Engineer: The target is bS20, a protein of the bacterial small ribosomal subunit, and the site is a largely helical surface. The binder is a nanobody, with both chains numbered sequentially rather than by an antibody scheme.

Target: MANTKSALKRAKIAERNRLRNKSYKSAVKTLMKKYFAAVDTYAANPTAEQKQEVLKHMSEAYSKIDKAVKRGVLHPNNGARKKSKLAQRLKANSQPAAAVQ

Starting binder: EVQLLESGGGEVQPGGSLRLSCAASGFNLLMGLNSWYRQAPGKQREWVSTIEVTDPPKYAESVKGRFTISRDNAKNTLYLQMSSLRAEDTAVYYCATRDLRDGPYLSGGGYDYWGQGTLVTVKP

Folding the sequences together gives this model.
Amino acid sequence: MANTKSALKRAKIAERNRLRNKSYKSAVKTLMKKYFAAVDTYAANPTAEQKQEVLKHMSEAYSKIDKAVKRGVLHPNNGARKKSKLAQRLKANSQPAAAVQ
Amino acid sequence: EVQLLESGGGEVQPGGSLRLSCAASGFNLLMGLNSWYRQAPGKQREWVSTIEVTDPPKYAESVKGRFTISRDNAKNTLYLQMSSLRAEDTAVYYCATRDLRDGPYLSGGGYDYWGQGTLVTVKP
């Protein structure tokens, strides 16, 4: 049987890992929400500057998803599904109004 | 380090088809202004086609209706499907990309990264 010091050390490590995993999941969720808001703003007013903002937010979300997958916080299939959702949302809203002067 | 690696070139008869690929690493093509260019012997490099995430694909008049550009986001690969090939399509084909996040609208219009090219030869 593991001694009390060994059990306590494992409990401390498990709690640290749980908090880290929660932090990654929360950050991914937040970055995806910021991206979706930026896409909505771009769809309403499709300017070059807003396109840059959308793509910067997308890059941040992609990076955090990749890190979460690398750290084992998200399953690779889950990460791929989230990235696909981001890309599809932008494609669906990527047709600016015709007759831009 | 960004790398673009073209493949799929070769010899083909007139009227034939080829698909060119450009595998990218170090840069996500979804965030890029991605283009194919070609250069025939003794001529200046000319624009062929462009794709980006927010706009329909665009084509040079000389290839419109015969060439199709596409991007596979999962493979991070740019494609050029060429059909109804003619002798005048003989050239080295290059892929090129510019990062749209950096404001290509402010930086003067060049491309940041280029591949080394793949040769397409359409026999006379």

Analyst: Every structure and binding outcome here is predicted from computer models, not measured.

Engineer: We begin with arginine 101 to leucine in the binder's CDR3. The arginine rests against target Leu55, Lys56 and Ser59, hydrogen-bonds to Ser59 and has a backbone hydrogen bond with Gln52. Does the binder attach better afterward?

Analyst: No, it is predicted to attach less well, so the start remains the parent, our best design so far. The variant has no reliable placement. Leucine probably lacks the reach and polar tip this patch favors.

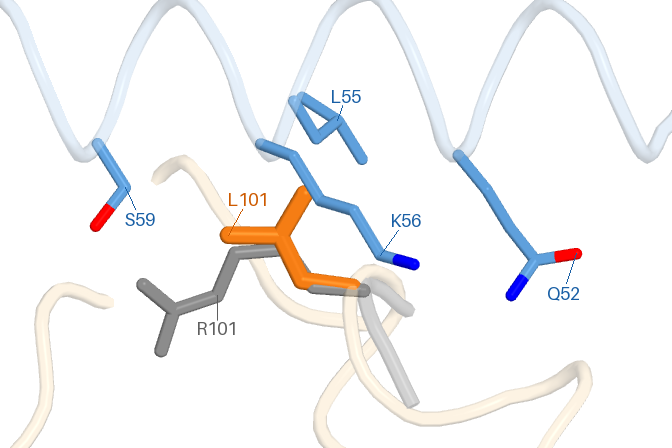
Arginine 101 to leucine, overlaid on the parent's pose, with the old side chain gray, the new one orange and target Gln52, Leu55, Lys56 and Ser59 blue. Throughout, dashed lines are the polar contacts of just the one model drawn; the text follows the consensus of the predictions, so the two can differ.

Engineer: In CDR1, Met31 lies against target Met58 and Ser59. Does methionine 31 to phenylalanine make a stronger or weaker binder?

Analyst: Stronger, by prediction, and it becomes the parent. Phe31 touches the same residues, so its broad, rigid ring may simply cover them better.

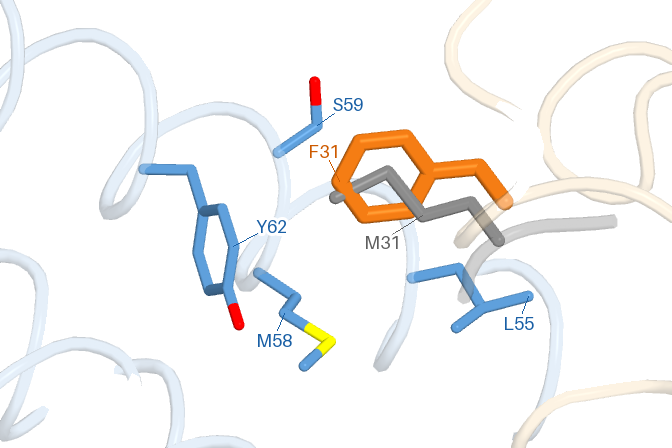
Methionine 31 to phenylalanine, with target Leu55, Met58, Ser59 and Tyr62.

Engineer: Tyr105 in CDR3 touches target Ala48. Would ordering tyrosine 105 to isoleucine give me a better binder?

Analyst: No, expect an equivalent one, and the parent stays. Ile105 makes no lasting contact, suggesting the tyrosine contributes little in this parent.

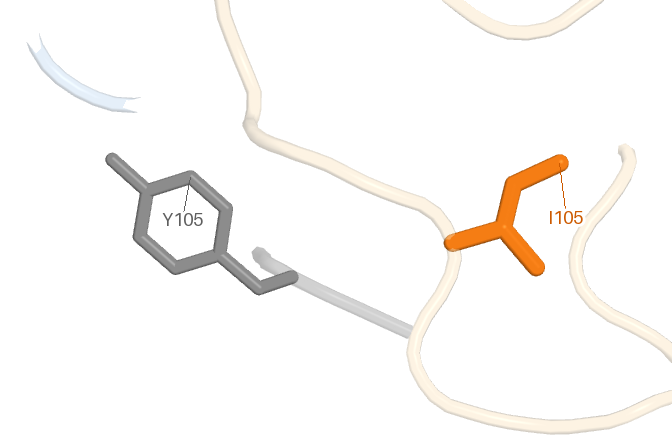
Tyrosine 105 to isoleucine, with the parent overlaid on the new pose and no target residue near enough to draw.

Engineer: Glu52 in CDR2 forms a salt bridge with target Lys51. Assess whether glutamate 52 to glutamine damages binding.

Analyst: It does; predicted binding suffers badly, and we keep the parent. No convincing bound arrangement emerges. Glutamine is similar in size but neutral, which points to the negative charge as what matters.

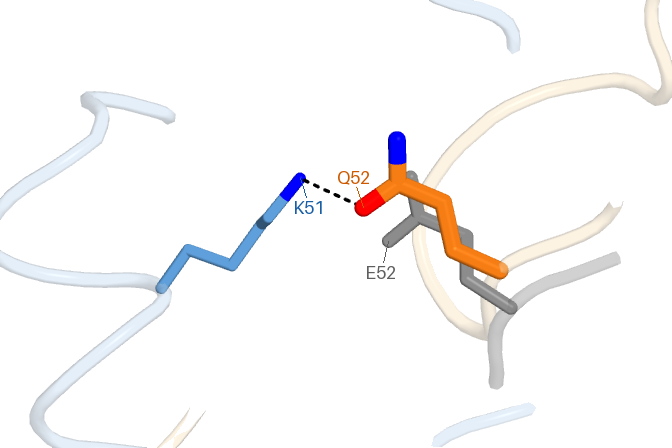
Glutamate 52 to glutamine, with target Lys51.

Engineer: This step combines threonine 54 to valine, arginine 101 to asparagine and aspartate 102 to serine. Thr54 in CDR2 touches target Lys51 and Leu90, hydrogen-bonding to the lysine. In CDR3, Arg101 engages target Gln52, Leu55, Lys56 and Ser59, while Asp102 grazes Gln52. Gain, loss or no change?

Analyst: A large predicted loss, so none is kept. The model cannot place this binder with confidence. Losing threonine's hydroxyl and arginine's reach could both hurt, but the effects cannot be separated.

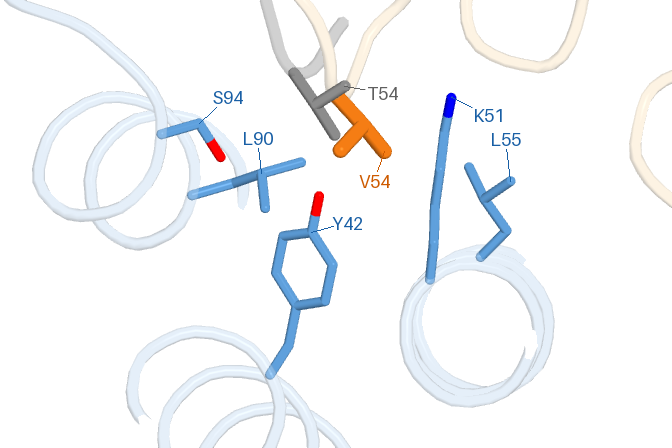
Threonine 54 to valine, with target Tyr42, Lys51, Leu55, Leu90 and Ser94.

Engineer: Val53 in CDR2 sits against target Leu90. How does binding shift, if at all, with valine 53 to isoleucine?

Analyst: It shifts upward in the prediction, giving a new parent. Ile53 keeps target Leu90 and also reaches Leu55 and Met58. Its extra carbon probably fills hydrophobic space between them.

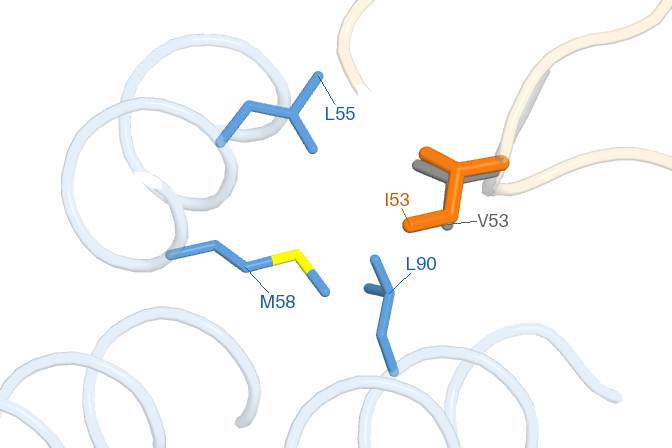
Valine 53 to isoleucine, with target Leu55, Met58 and Leu90.

Engineer: Take threonine 54 to phenylalanine, replacing the residue that hydrogen-bonds to target Lys51 and touches Leu90. Does the binder attach better?

Analyst: No, about as before in the model, so the parent stands. The ring meets target Tyr42, Lys51, Val54, Leu55 and Leu90, and binder Leu30 gains target Met58. However, the threonine's hydrogen bond and the Glu52 salt bridge disappear, and binder Arg101 loses target Gln52 and Lys56. Added packing seems to offset the lost polar contacts.

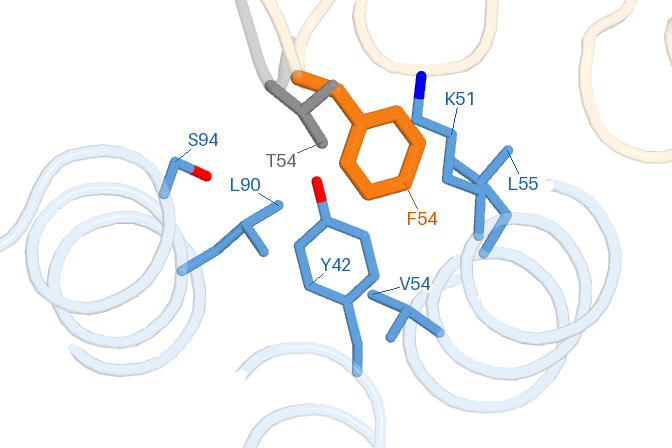
Threonine 54 to phenylalanine, with target Tyr42, Lys51, Val54, Leu55 and Leu90.

Engineer: Binder Asp102 only brushes target Gln52. Is the aspartate 102 to arginine variant stronger or weaker?

Analyst: Neither; it is predicted to be on par with the parent, which stays. Arginine's contact is just as faint, which may be why reversing the charge matters so little.

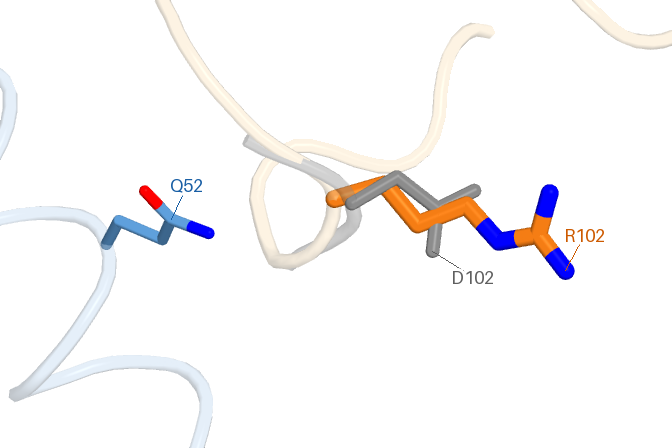
Aspartate 102 to arginine, with target Gln52.

Engineer: Binder Phe31 now nestles against target Leu55, Met58, Ser59 and Tyr62. Would phenylalanine 31 to isoleucine give me a better binder?

Analyst: No, a far worse one by prediction, and it is dropped. Ile31 retains only Leu55, and the binder repositions, its Leu30 picking up target Met58. The shorter, branched side chain apparently cannot span the ring's patch.

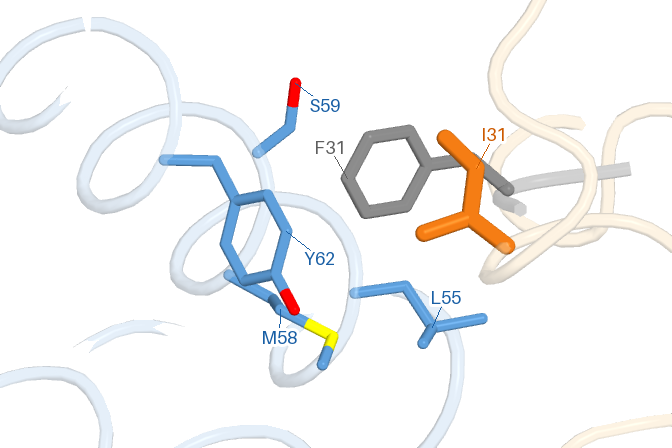
Phenylalanine 31 to isoleucine, with target Leu55, Met58, Ser59 and Tyr62.

Engineer: Now aspartate 55 to glutamate in CDR2 comes with aspartate 102 to arginine and proline 104 to asparagine in CDR3. Asp55 skims target Lys51, Asp102 target Gln52, and Pro104 target Ala48, Glu49 and Gln52. Does the combination damage binding?

Analyst: It doesn't; computed binding improves, and all three mutations enter the parent. Glu55 and Arg102 keep the same marginal contacts, and Asn104 has no consistent partner, so the contacts don't explain the gain. Arg102 alone makes little difference, and no single mutation can take the credit.

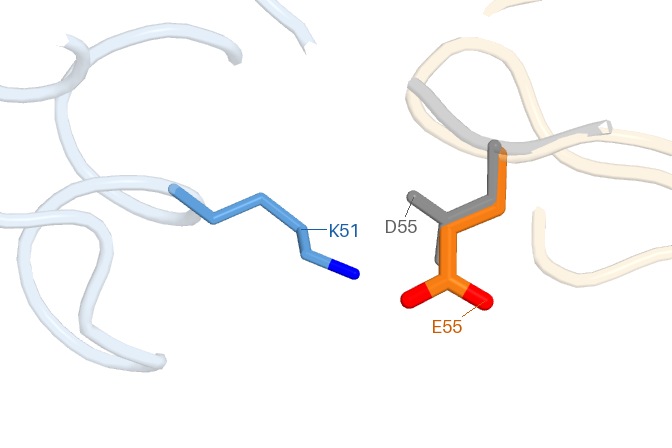
Aspartate 55 to glutamate, with target Lys51.

Engineer: In this parent, Phe31 covers target Met58, Ser59 and Tyr62. Gain, loss or no change from phenylalanine 31 to valine?

Analyst: A large loss in the model, so Phe31 stays. Valine reaches only target Leu55. Binder Ile53 trades target Leu55 for Lys91, binder Glu55 gains a backbone hydrogen bond with target Gln95, and binder Arg101 loses its own with target Gln52. Like isoleucine, valine is probably too short here.

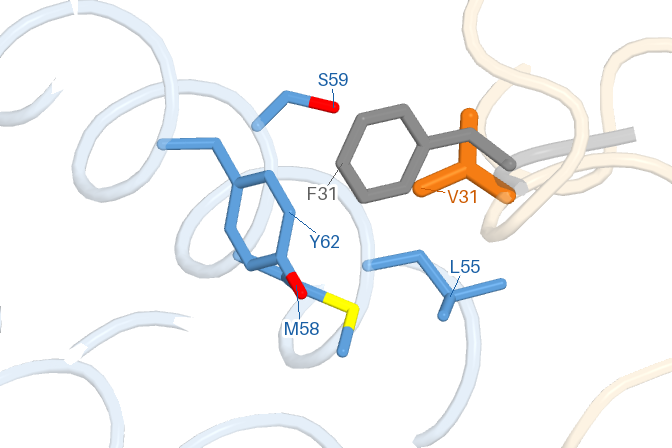
Phenylalanine 31 to valine, with target Leu55, Met58, Ser59 and Tyr62.

Engineer: Binder Glu55 hardly reaches target Lys51. How does binding shift with glutamate 55 to valine?

Analyst: It doesn't shift appreciably in the prediction, and the parent is unchanged. Val55 has no stable contact, so a negative charge seems dispensable at this edge.

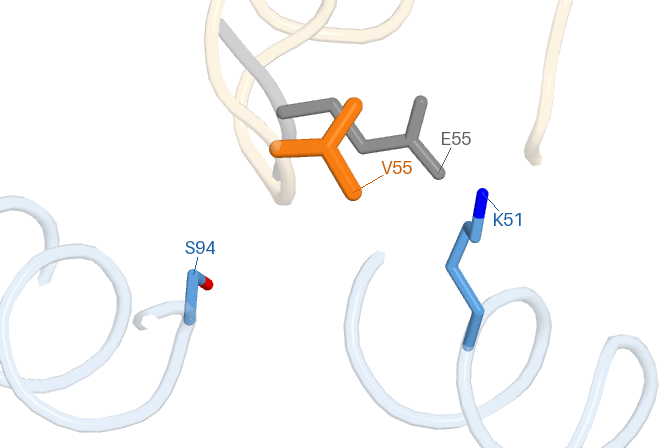
Glutamate 55 to valine, with target Lys51 and Ser94.

Engineer: Leu30 in CDR1 leans on target Tyr62. After leucine 30 to tryptophan, does the binder attach better?

Analyst: No, it is expected to attach less well, so we keep the parent. Trp30 touches target Met58, Tyr62 and Ala87 and hydrogen-bonds to Tyr62, but the binder moves. Accommodating the bulky ring may cost more than those contacts return.

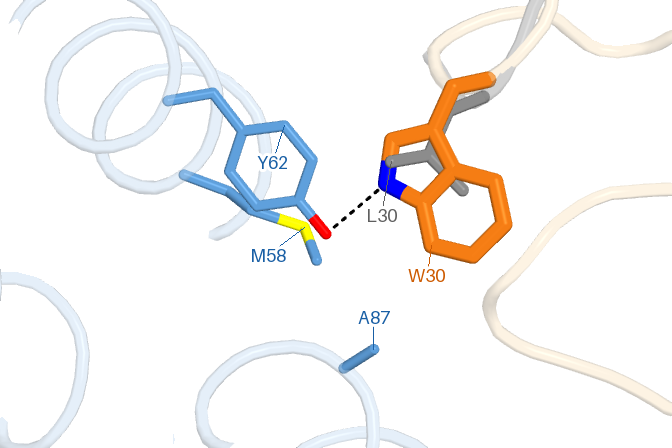
Leucine 30 to tryptophan, with target Met58, Tyr62 and Ala87.

Engineer: Pro56 in CDR2 has a glancing contact with target Gln95. Is the proline 56 to serine variant stronger or weaker?

Analyst: Neither; modelled binding is about level, and the parent stays. Ser56 grazes target Pro96, while binder Tyr105 picks up target Ala48. Proline's rigidity appears unnecessary at this peripheral position.

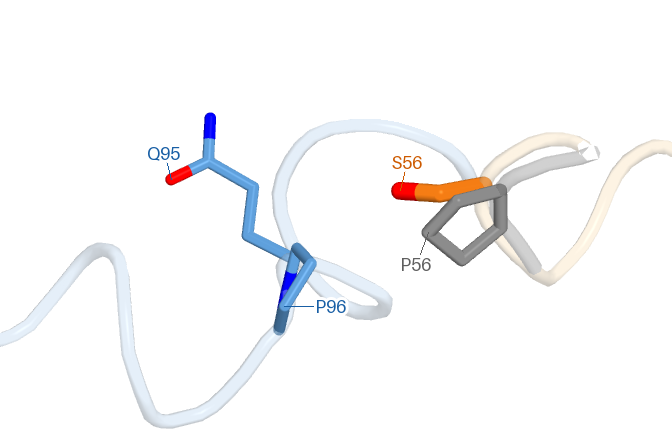
Proline 56 to serine, with target Gln95 and Pro96.

Engineer: Binder Glu52 pairs with target Lys51. Would ordering glutamate 52 to leucine give me a better binder?

Analyst: No, a much worse one is predicted, and it is set aside. Its placement on the target is uncertain. As with glutamine, the likely cause is the missing charge opposite the lysine.

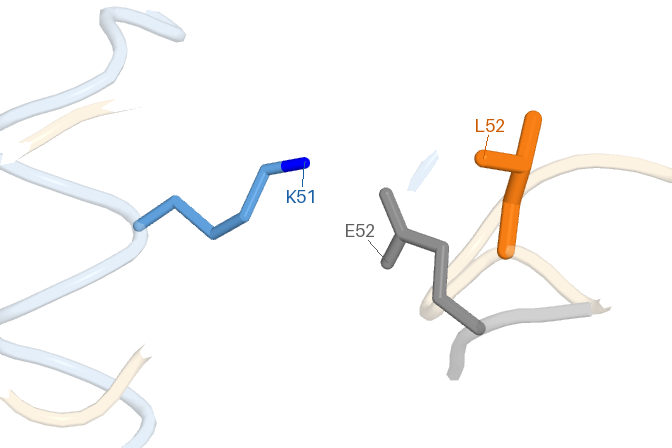
Glutamate 52 to leucine, overlaid on the parent's pose, with target Lys51.

Engineer: Binder Leu30 still rests on target Tyr62. Assess whether leucine 30 to isoleucine damages binding.

Analyst: It doesn't; predicted binding improves, and the mutation is kept. Ile30 touches target Met58 as well as Tyr62, while binder Ile53 exchanges target Leu55 and Met58 for Ala87 and Lys91. Different branching at the same size plausibly gives a closer fit.

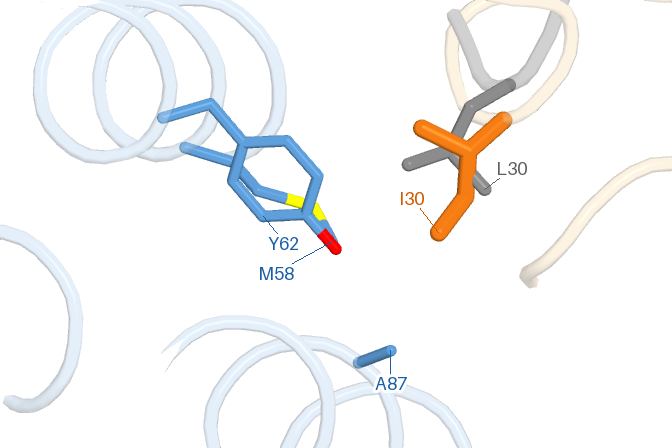
Leucine 30 to isoleucine, with target Met58, Tyr62 and Ala87.

Engineer: Which design comes out best overall?

Analyst: The one carrying Ile30, Phe31, Ile53, Glu55, Arg102 and Asn104. It is predicted to bind far better than the start, with a confidently modelled interface.

Its sequence: EVQLLESGGGEVQPGGSLRLSCAASGFNLIFGLNSWYRQAPGKQREWVSTIEITEPPKYAESVKGRFTISRDNAKNTLYLQMSSLRAEDTAVYYCATRDLRRGNYLSGGGYDYWGQGTLVTVKP

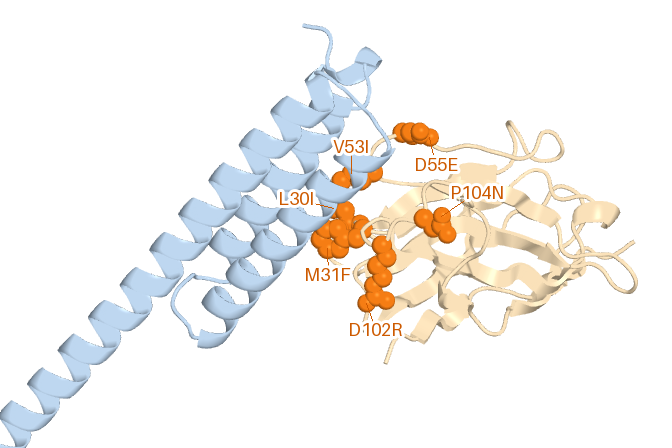
The final complex, with the target pale blue, the binder pale orange and side chains that differ from the start as orange spheres.

Engineer: So what does this target want from a binder?

Analyst: The predictions favor well-fitted hydrophobic side chains alongside specific polar contacts. In CDR1, that means isoleucine at 30 and phenylalanine at 31, covering the patch around target Met58 and Tyr62. In CDR2, it means glutamate at 52 opposite target Lys51 and isoleucine at 53 against target Leu90. Position 54 accepts either threonine's hydrogen bond or phenylalanine's wider packing.

In CDR3, they favor a long, polar arginine at 101, lying across target Gln52, Leu55, Lys56 and Ser59. Binder Leu100 also touches target Leu55, though no step tests it. Binder Tyr105 ends up against target Ala48, Glu49 and Gln52, but is replaceable in an earlier parent. Binder positions 55, 56 and 102 tolerate the substitutions tried.

The predictions argue against short, branched residues at 31, tryptophan's bulk at 30, uncharged replacements at 52 and leucine at 101.